Target, a DUF4440 domain-containing protein from Actinomycetes: MTDLIFAEVVRHHEDLARWLGSEAEPGLLDTFRAMHRPEFSLVAIDGVRIDLPALAGALAGARNAVPGLKIGIEEFELLVRTDQVVVCRFLERHSVGSLRRVTAVLVPDPTARYGVRWLSVHETPVL

Starting minibinder: MTEEERKKYLLISAKNILKNFRAKVADGNPTKEEVKEFIEELYAFAKLFYPPDSSEIDLDKVFA

Here is the predicted structure of the unmutated complex.
């Protein structure tokens, strides 16, 4: 169970890094967006709240915007797991020096590749 | 990330995002709405991936 949540977190960021870091196939963004609930929101490292349409819009224009980008997941913690909600925390390390600590809320969804979809992300910069 | 590194990578990203926008506008004559949407998307990306940790660069003024 924890392995599936961690697998989704890793795969999600691998997909993001491939989109941002290469001439990825255009359908990858559609797949990435589909892993989120429609009501998904993100609190960015500057404190701004971004909904899914705004995130998808920003990503649509950003294919290969950071050539060669890699994103690693470190210090994964499963904080809460019920049959209705998952809360986890991890470090997100970008190859261009960005480091952020993330708290994420996912919800169970049996149609999803690892049984969960993203509901909320809250990022704090690590200096 | 140092401020110098942030400026460097923001410029690289902006160039690539502009390249993507130019490719999307096949005849090279974007509508006013397309330009506005491009600016908003660039600003959103910059805030997501290169937020300032100082006040040296005011993204609101650059992209407003």
């Amino acid at each position: 169970m924890t392995d599936l949540i961690f697998a989704e977190v890793v795969r999600h960021h691998e997909d993001l890094a491939r989109w941002l870091g290469s001439e990825a196939e255009p359908g990858l963004l559609d797949t990435f967006r589909a892993m989120h609930r429609p009501e998904f929101s993100l609190v960015a490292i500057d404190g701004v709240r971004i909904d899914l349409p705004a995130l998808a819009g920003a990503l649509a224009g950003a294919r290969n915007a950071v050539p060669g980008l890699k994103i690693g997941i470190e210090e994964f913690e499963l904080l809460v797991r019920t049959d209705q909600v998952v809360v986890c925390r991890f470090l997100e390390r970008h190859s261009v020096g960005s480091l952020r600590r993330v708290t994420a809320v996912l919800v169970p969804d049996p149609t999803a590749r690892y049984g969960v979809r993203w509901l909320s992300v809250h990022e704090t910069p690590v200096l | 990330m140092t401020e110098e590194e942030r400026k460097k990578y923001l410029l690289i990203s902006a160039k690539n995002i502009l390249k993507n926008f130019r490719a999307k506008v096949a005849d090279g004559n974007p509508t006013k709405e397309e330009v506005k949407e491009f600016i908003e998307e660039l600003y959103a990306f910059a805030k997501l991936f290169y937020p300032p940790d100082s006040s040296e660069i005011d993204l609101d003024k650059v992209f407003a």

All structures and binding changes described here were computer predictions rather than lab measurements.

## Trial 1: Ile17→Tyr + Leu48→Phe

Ile17, in the binder's first helix, rested against target Ala65. Leu48, in the second helix, touched target Ile50, and its backbone hydrogen-bonded to target Arg100. The variant underperformed the starting design by a wide margin in silico, leaving the start as the current lead. No reliable binding pose emerged. Both edits replaced aliphatic side chains with larger rings, so crowding at either site was plausible.

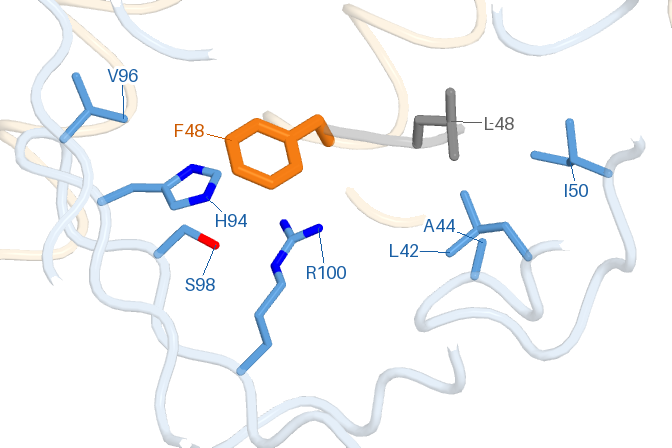
Leu48→Phe overlaid on the earlier pose, with the old side chain gray, the new one orange, and target residues including Leu42, Ile50 and Arg100 blue. In every panel, a dashed line is a polar contact in that particular model; the description keeps to bonds found in a majority of the models.

## Trial 2: Ser13→Tyr + Phe45→Tyr

The binder's Ser13 made a hydrogen bond from the first helix to the backbone of target Ala65, while Phe45 in the second helix covered target Ala62, Ala65 and Val66. In silico, this pair fell far short of the current lead and could not be placed confidently. Tyrosine may have been too large at position 13, or its hydroxyl poorly suited to the nonpolar patch facing position 45.

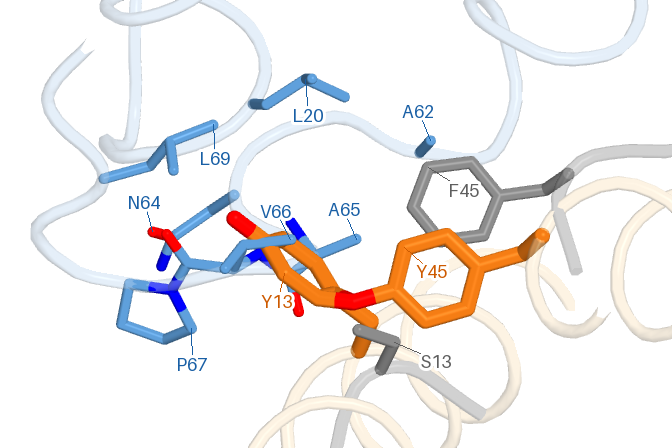
Ser13→Tyr and Phe45→Tyr superimposed on the earlier pose, near target Ala62, Ala65 and Val66.

## Trial 3: Asn16→Gly + Glu41→Asp

Binder Asn16 hydrogen-bonded to the target's Asn64 backbone and touched its Ala65. Glu41, on the binder's second helix, only grazed target Gly57. The result heavily underperformed the current lead in silico, with no dependable pose. Glycine removed a hydrogen-bonding side chain, and both replacements favor helices less than the originals, which could have loosened the binder's fold.

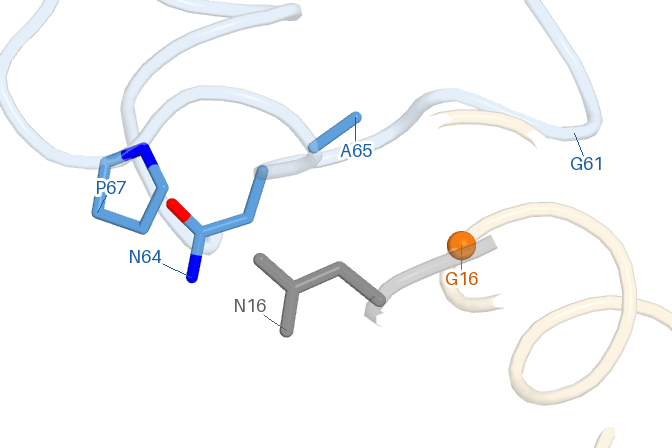
Asn16→Gly beside target Gly61, Asn64, Ala65 and Pro67.

## Trial 4: Ile17→His + Lys47→Asn

These edits changed the isoleucine lying against target Ala65 and a second-helix lysine lying against target Asp46. The current lead far outperformed the variant in silico. The new contacts were uncertain, but a polar imidazole may have been a poor substitute for isoleucine next to an alanine methyl group. The effect of Lys47→Asn could not be separated out.

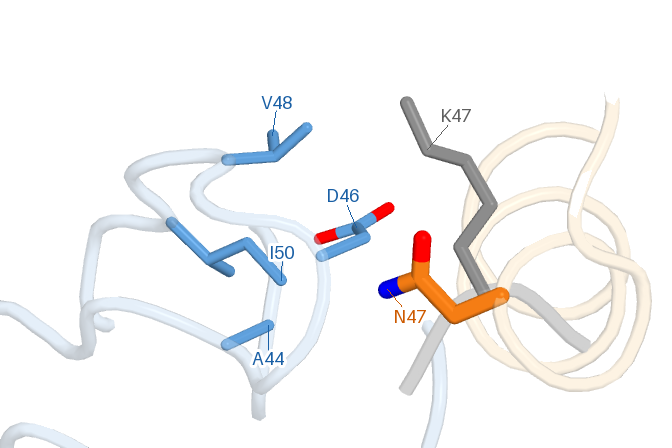
Lys47→Asn laid over the earlier pose, with target Ala44, Asp46, Val48 and Ile50.

## Trial 5: Tyr9→Glu + Lys47→Gly

Tyr9, early in the binder's first helix, leaned on target Val96, and binder Lys47 met target Asp46. Replacing both produced a design that badly underperformed the current lead in silico and lacked a credible pose. A carboxylate would offer valine little of the ring's nonpolar surface, and glycine might have frayed the end of the second helix.

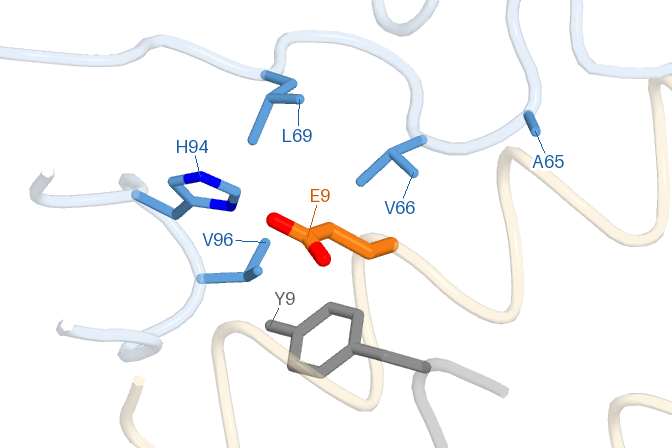
Tyr9→Glu mapped onto the earlier pose, near target Val66, His94 and Val96.

## Trial 6: Ser13→Ala + Phe45→Ile

Both original residues engaged one target loop, the serine bonding to its Ala65 backbone and the phenylalanine contacting its Ala62, Ala65 and Val66. Against the current lead, the variant underperformed severely in silico, and its position on the target was unresolved. The shorter, branched isoleucine perhaps failed to fill the ring's space, although this trial could not assign the loss to one edit.

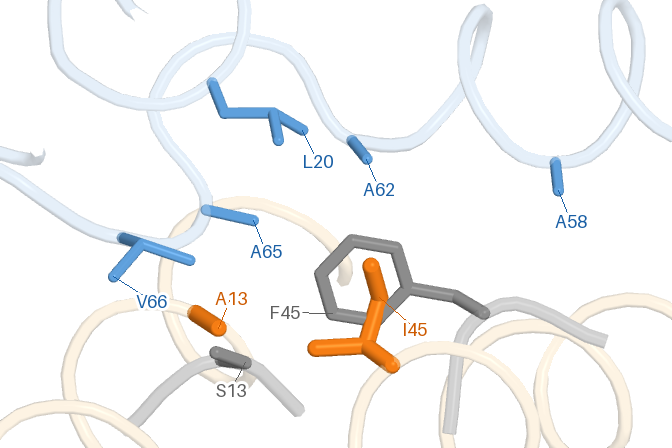
Ser13→Ala and Phe45→Ile overlaid on the earlier pose, with target Leu20, Ala62, Ala65 and Val66.

## Trial 7: Leu48→Phe + Pro51→Asn

Binder Leu48 sat by target Ile50 and Arg100, and Pro51, in the loop after the binder's second helix, touched target Ile45. This combination greatly underperformed the current lead in silico, giving no trustworthy complex. A rigid ring may not have fitted the leucine's site, and losing proline could have made the loop more flexible.

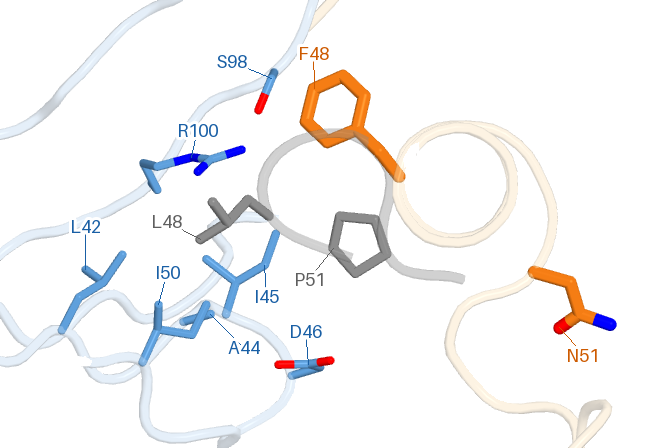
Leu48→Phe and Pro51→Asn placed on the earlier pose, among target Ile45, Asp46, Ile50 and Arg100.

## Trial 8: Leu48→Tyr + Pro51→Lys

The same binder positions changed again, the leucine facing target Ile50 and the proline facing target Ile45. In silico, the current lead outperformed this version by a large margin. With no firm pose, the cause remained unclear. Every aromatic tried at position 48 had fared poorly, suggesting limited room, but each had come with a second edit.

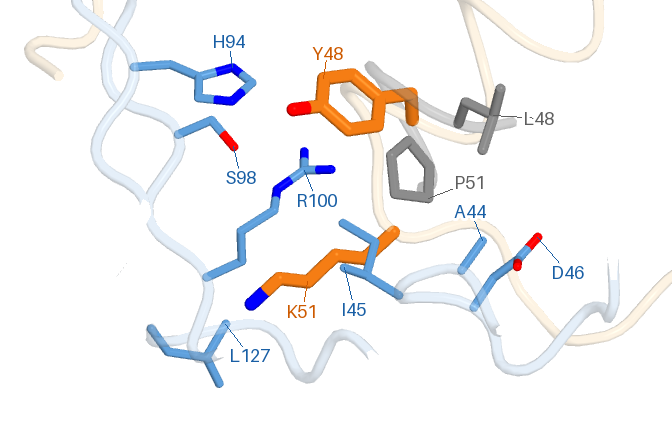
Leu48→Tyr and Pro51→Lys superimposed on the earlier pose, near target Ile45, Asp46, His94 and Arg100.

## Trial 9: Ile17→Val + Tyr50→Ile

Binder Ile17 contacted target Ala65, whereas the binder's loop residue Tyr50 just brushed target Val66. The variant plainly underperformed the current lead in silico, though less drastically than the earlier ones. It too had no convincing pose. Both side chains became smaller, so reduced reach toward the target loop was one possible explanation.

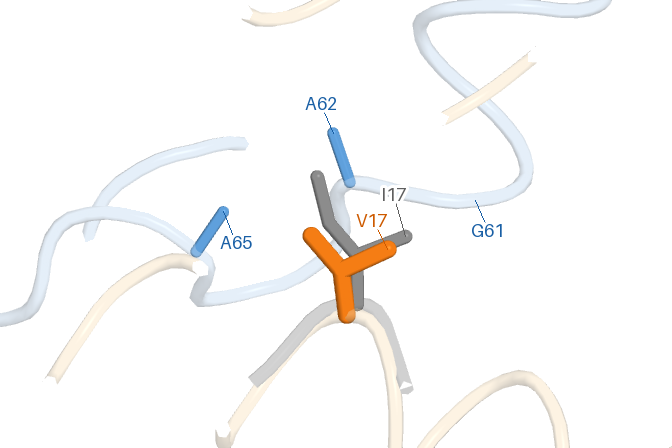
Ile17→Val next to target Gly61, Ala62 and Ala65.

## Trial 10: Ser13→Tyr + Glu41→Gly

Here the edits replaced the serine bonded to target Ala65 and the glutamate skimming target Gly57. The design underperformed the current lead sharply in silico, and its binding mode was undefined. Bulk at binder position 13 was again a suspect, along with a helix-weakening glycine at position 41.

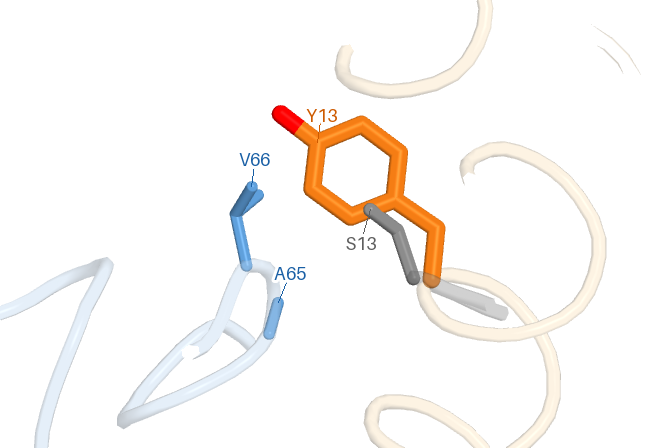
Ser13→Tyr beside target Ala65 and Val66.

## Trial 11: Tyr9→Trp + Ser13→Phe

One helical turn apart, binder Tyr9 and Ser13 contacted target Val96 and the target's Ala65 backbone, respectively. With both enlarged, the variant underperformed the current lead by a long way in silico and yielded no reliable contacts. Phenylalanine lacks tyrosine's hydroxyl, so size seemed the likelier common problem at position 13, though the tryptophan could also have interfered.

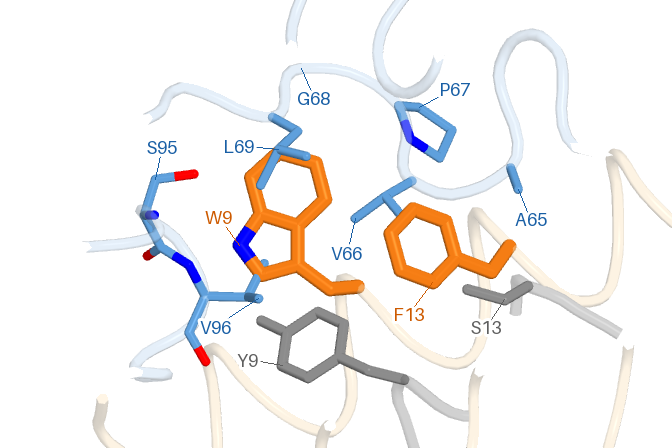
Tyr9→Trp and Ser13→Phe laid over the earlier pose, with target Ala65, Val66, Pro67 and Val96.

## Trial 12: Glu41→His + Phe49→Met

Binder Glu41 had only marginal contact with target Gly57, while Phe49, at the end of the binder's second helix, pressed against target Leu20 and His94. This pair outperformed the starting design in silico and became the current lead.

His41 hydrogen-bonded to the target's Gly57 backbone and lay against its Gly57 and Ala58. Met49 kept both of the phenylalanine's partners. Glycine leaves the backbone accessible to a flat, hydrogen-bonding ring, which offered a plausible reason for the gain. The flexible methionine might also have fitted better, and neither edit was tested alone.

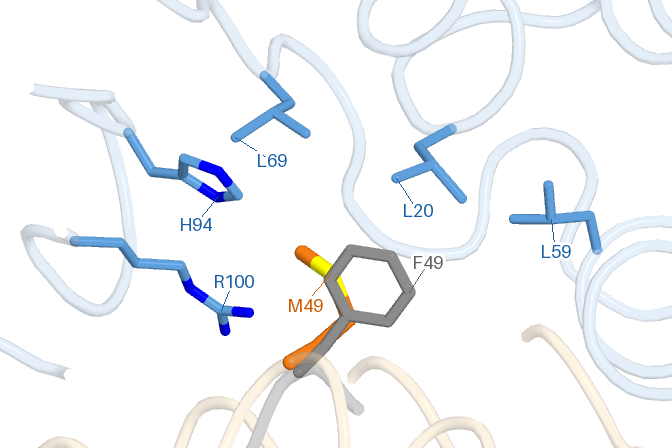
Phe49→Met among target Leu20, Leu59, Leu69, His94 and Arg100.

## Trial 13: Ile17→Val + His41→Ser

In the current lead, Ile17 spanned target Gly61, Ala62 and Ala65, and the new histidine engaged target Gly57 and Ala58. The variant underperformed that lead in silico and was dropped. Val17 still reached target Gly61 and Ala62 but lost Ala65. Ser41 made no hydrogen bond and scarcely reached the histidine's partners. Both replacements appeared too short to maintain contact with this stretch of small target residues.

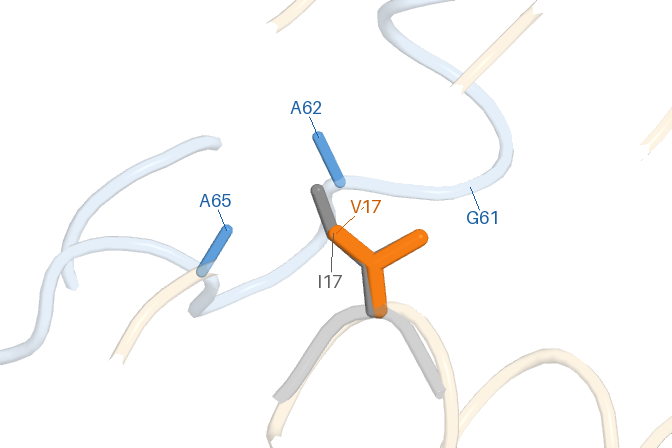
Ile17→Val facing target Gly61, Ala62 and Ala65.

## Trial 14: Met1→Leu + Ile12→Phe

The binder's N-terminal Met1 touched target Gly97, and its first-helix Ile12 lay at the fringe of target Ala65 and Pro67. In silico, the edited design strongly underperformed the current lead. It had no well-defined pose, and the modest original contacts did not explain so large a loss.

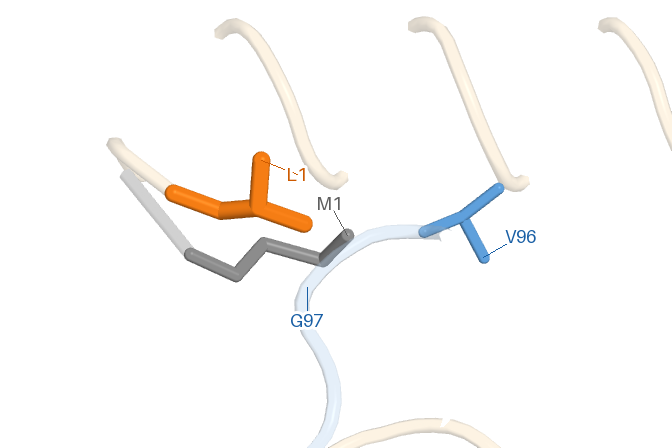
Met1→Leu near target Val96 and Gly97.

## Trial 15: Ile12→Leu + Phe45→Leu

Binder Ile12 made only glancing contact with target Ala65 and Pro67, but binder Phe45 now sat against target Leu20, Ala62 and Ala65. The current lead far outperformed the double leucine variant in silico. No pose could be trusted. Since leucine preserved nonpolar character, the result hinted that shape mattered, perhaps the broad face of the ring at position 45.

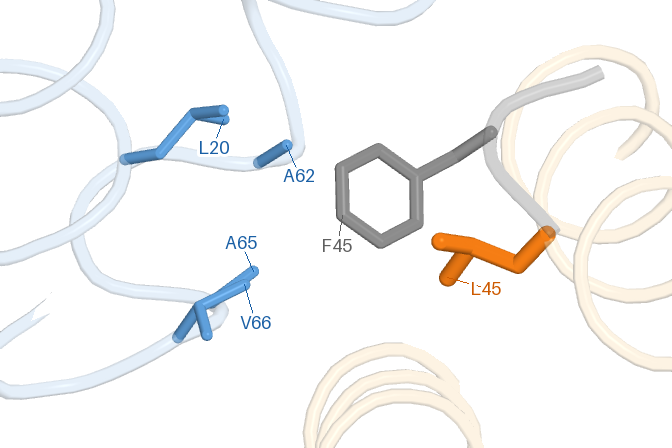
Phe45→Leu overlaid on the earlier pose, with target Leu20, Ala62, Ala65 and Val66.

## Trial 16: Tyr9→Trp + Phe45→Ala

The tyrosine had rested on target Val96, and the phenylalanine on target Leu20, Ala62 and Ala65. The variant underperformed the current lead dramatically in silico, without a settled pose. Alanine probably left a gap where the ring had been. Tryptophan at position 9 had also appeared in an earlier large loss, however, so either edit could have been responsible.

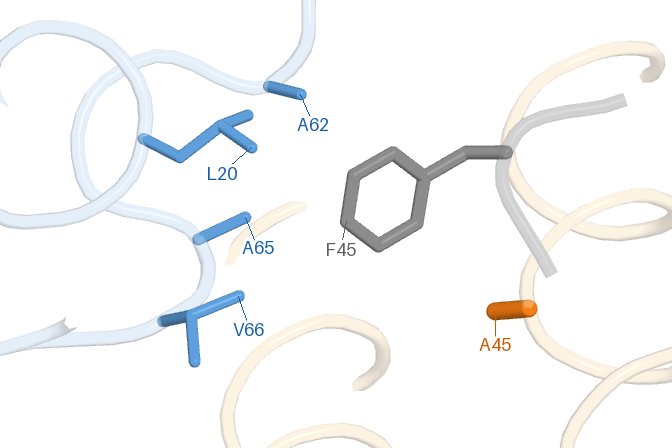
Phe45→Ala mapped onto the earlier pose, beside target Leu20, Ala62, Ala65 and Val66.

## Trial 17: Ser13→Ala + Lys47→Ser

In the current lead, Ser13 touched target Ala65 and hydrogen-bonded to its backbone, while Lys47 formed a salt bridge with target Asp46. The variant outperformed that design by a wide margin in silico and became the current lead, retaining His41 and Met49.

Ala13 stayed against target Ala65 without the hydrogen bond. Ser47 hydrogen-bonded to target Asp46 and touched target Val48. Elsewhere, binder Leu48 gained contact with target Leu55 and binder Pro51 with target Asp46, while binder Phe45 lost target Leu20.

The smaller side chains may have let the binder settle more snugly, with alanine also favoring the helix, but the credit could not be divided. Because Ser13→Ala was tolerated here, Phe45→Ile became the likelier cause of the loss in trial 6.

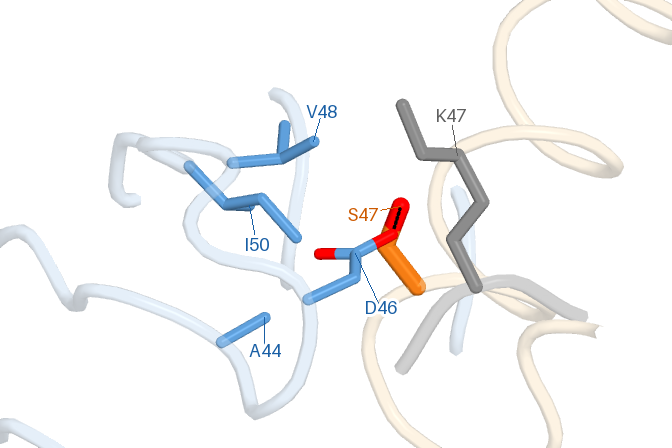
Lys47→Ser with target Ala44, Asp46, Val48 and Ile50.

## Trial 18: Tyr9→Lys + His41→Ser

Binder Tyr9 still leaned on target Val96, and binder His41 lay over target Gly57 and Ala58, bonding to the glycine's backbone. The variant greatly underperformed the current lead in silico and was not kept. Its placement was uncertain. Serine had made little contact at position 41 in trial 13, and putting a charged lysine beside valine may have compounded that weakness.

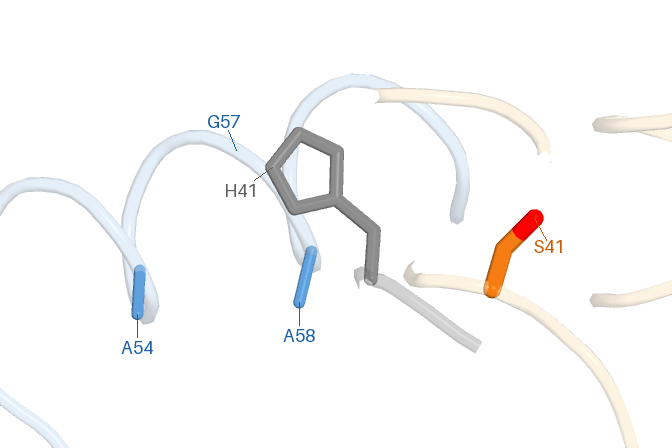
His41→Ser superimposed on the earlier pose, near target Ala54, Gly57 and Ala58.

## The final design and what the predictions favored

The best design overall came from trial 17 and carried Ser13→Ala + Glu41→His + Lys47→Ser + Phe49→Met. It far outperformed the start in silico, with a confidently predicted interface.

Final sequence: MTEEERKKYLLIAAKNILKNFRAKVADGNPTKEEVKEFIEHLYAFASLMYPPDSSEIDLDKVFA

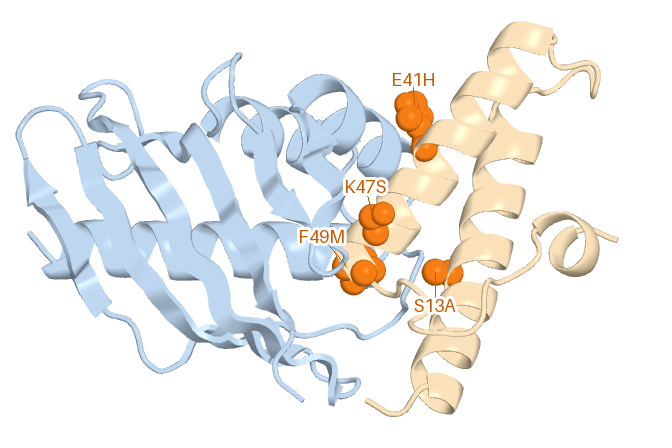
The whole final complex, with the target pale blue, the binder pale orange, and side chains that differ from the start as orange spheres.

The predictions favored a close fit to the small residues and accessible backbone between target Gly57 and Val66. On the binder, that meant a small alanine at 13, isoleucine at 17 and phenylalanine at 45 for nonpolar contact, with Asn16, Asn20 and His41 hydrogen-bonding to the target backbone.

Around the target's strands and neighboring loops, the favored binder placed a short polar Ser47 by target Asp46, an aliphatic Leu48 against target Leu42, Ile50 and Leu55, and a flexible Met49 against target Leu20 and His94. The backbones of the latter two binder residues bonded to target Arg100. Binder Met1, Tyr9 and Tyr50 covered target Val96, and binder Pro51 met target Ile45.

Since all edits came in pairs, preferences at single positions remained inferences. The predictions argued against aromatic rings at binder positions 13, 17 and 48, replacing Phe45, charges or tryptophan at 9, shortening Ile17 or His41, and glycine within the helices. They appeared to reward a close fit more than keeping every hydrogen bond or salt bridge.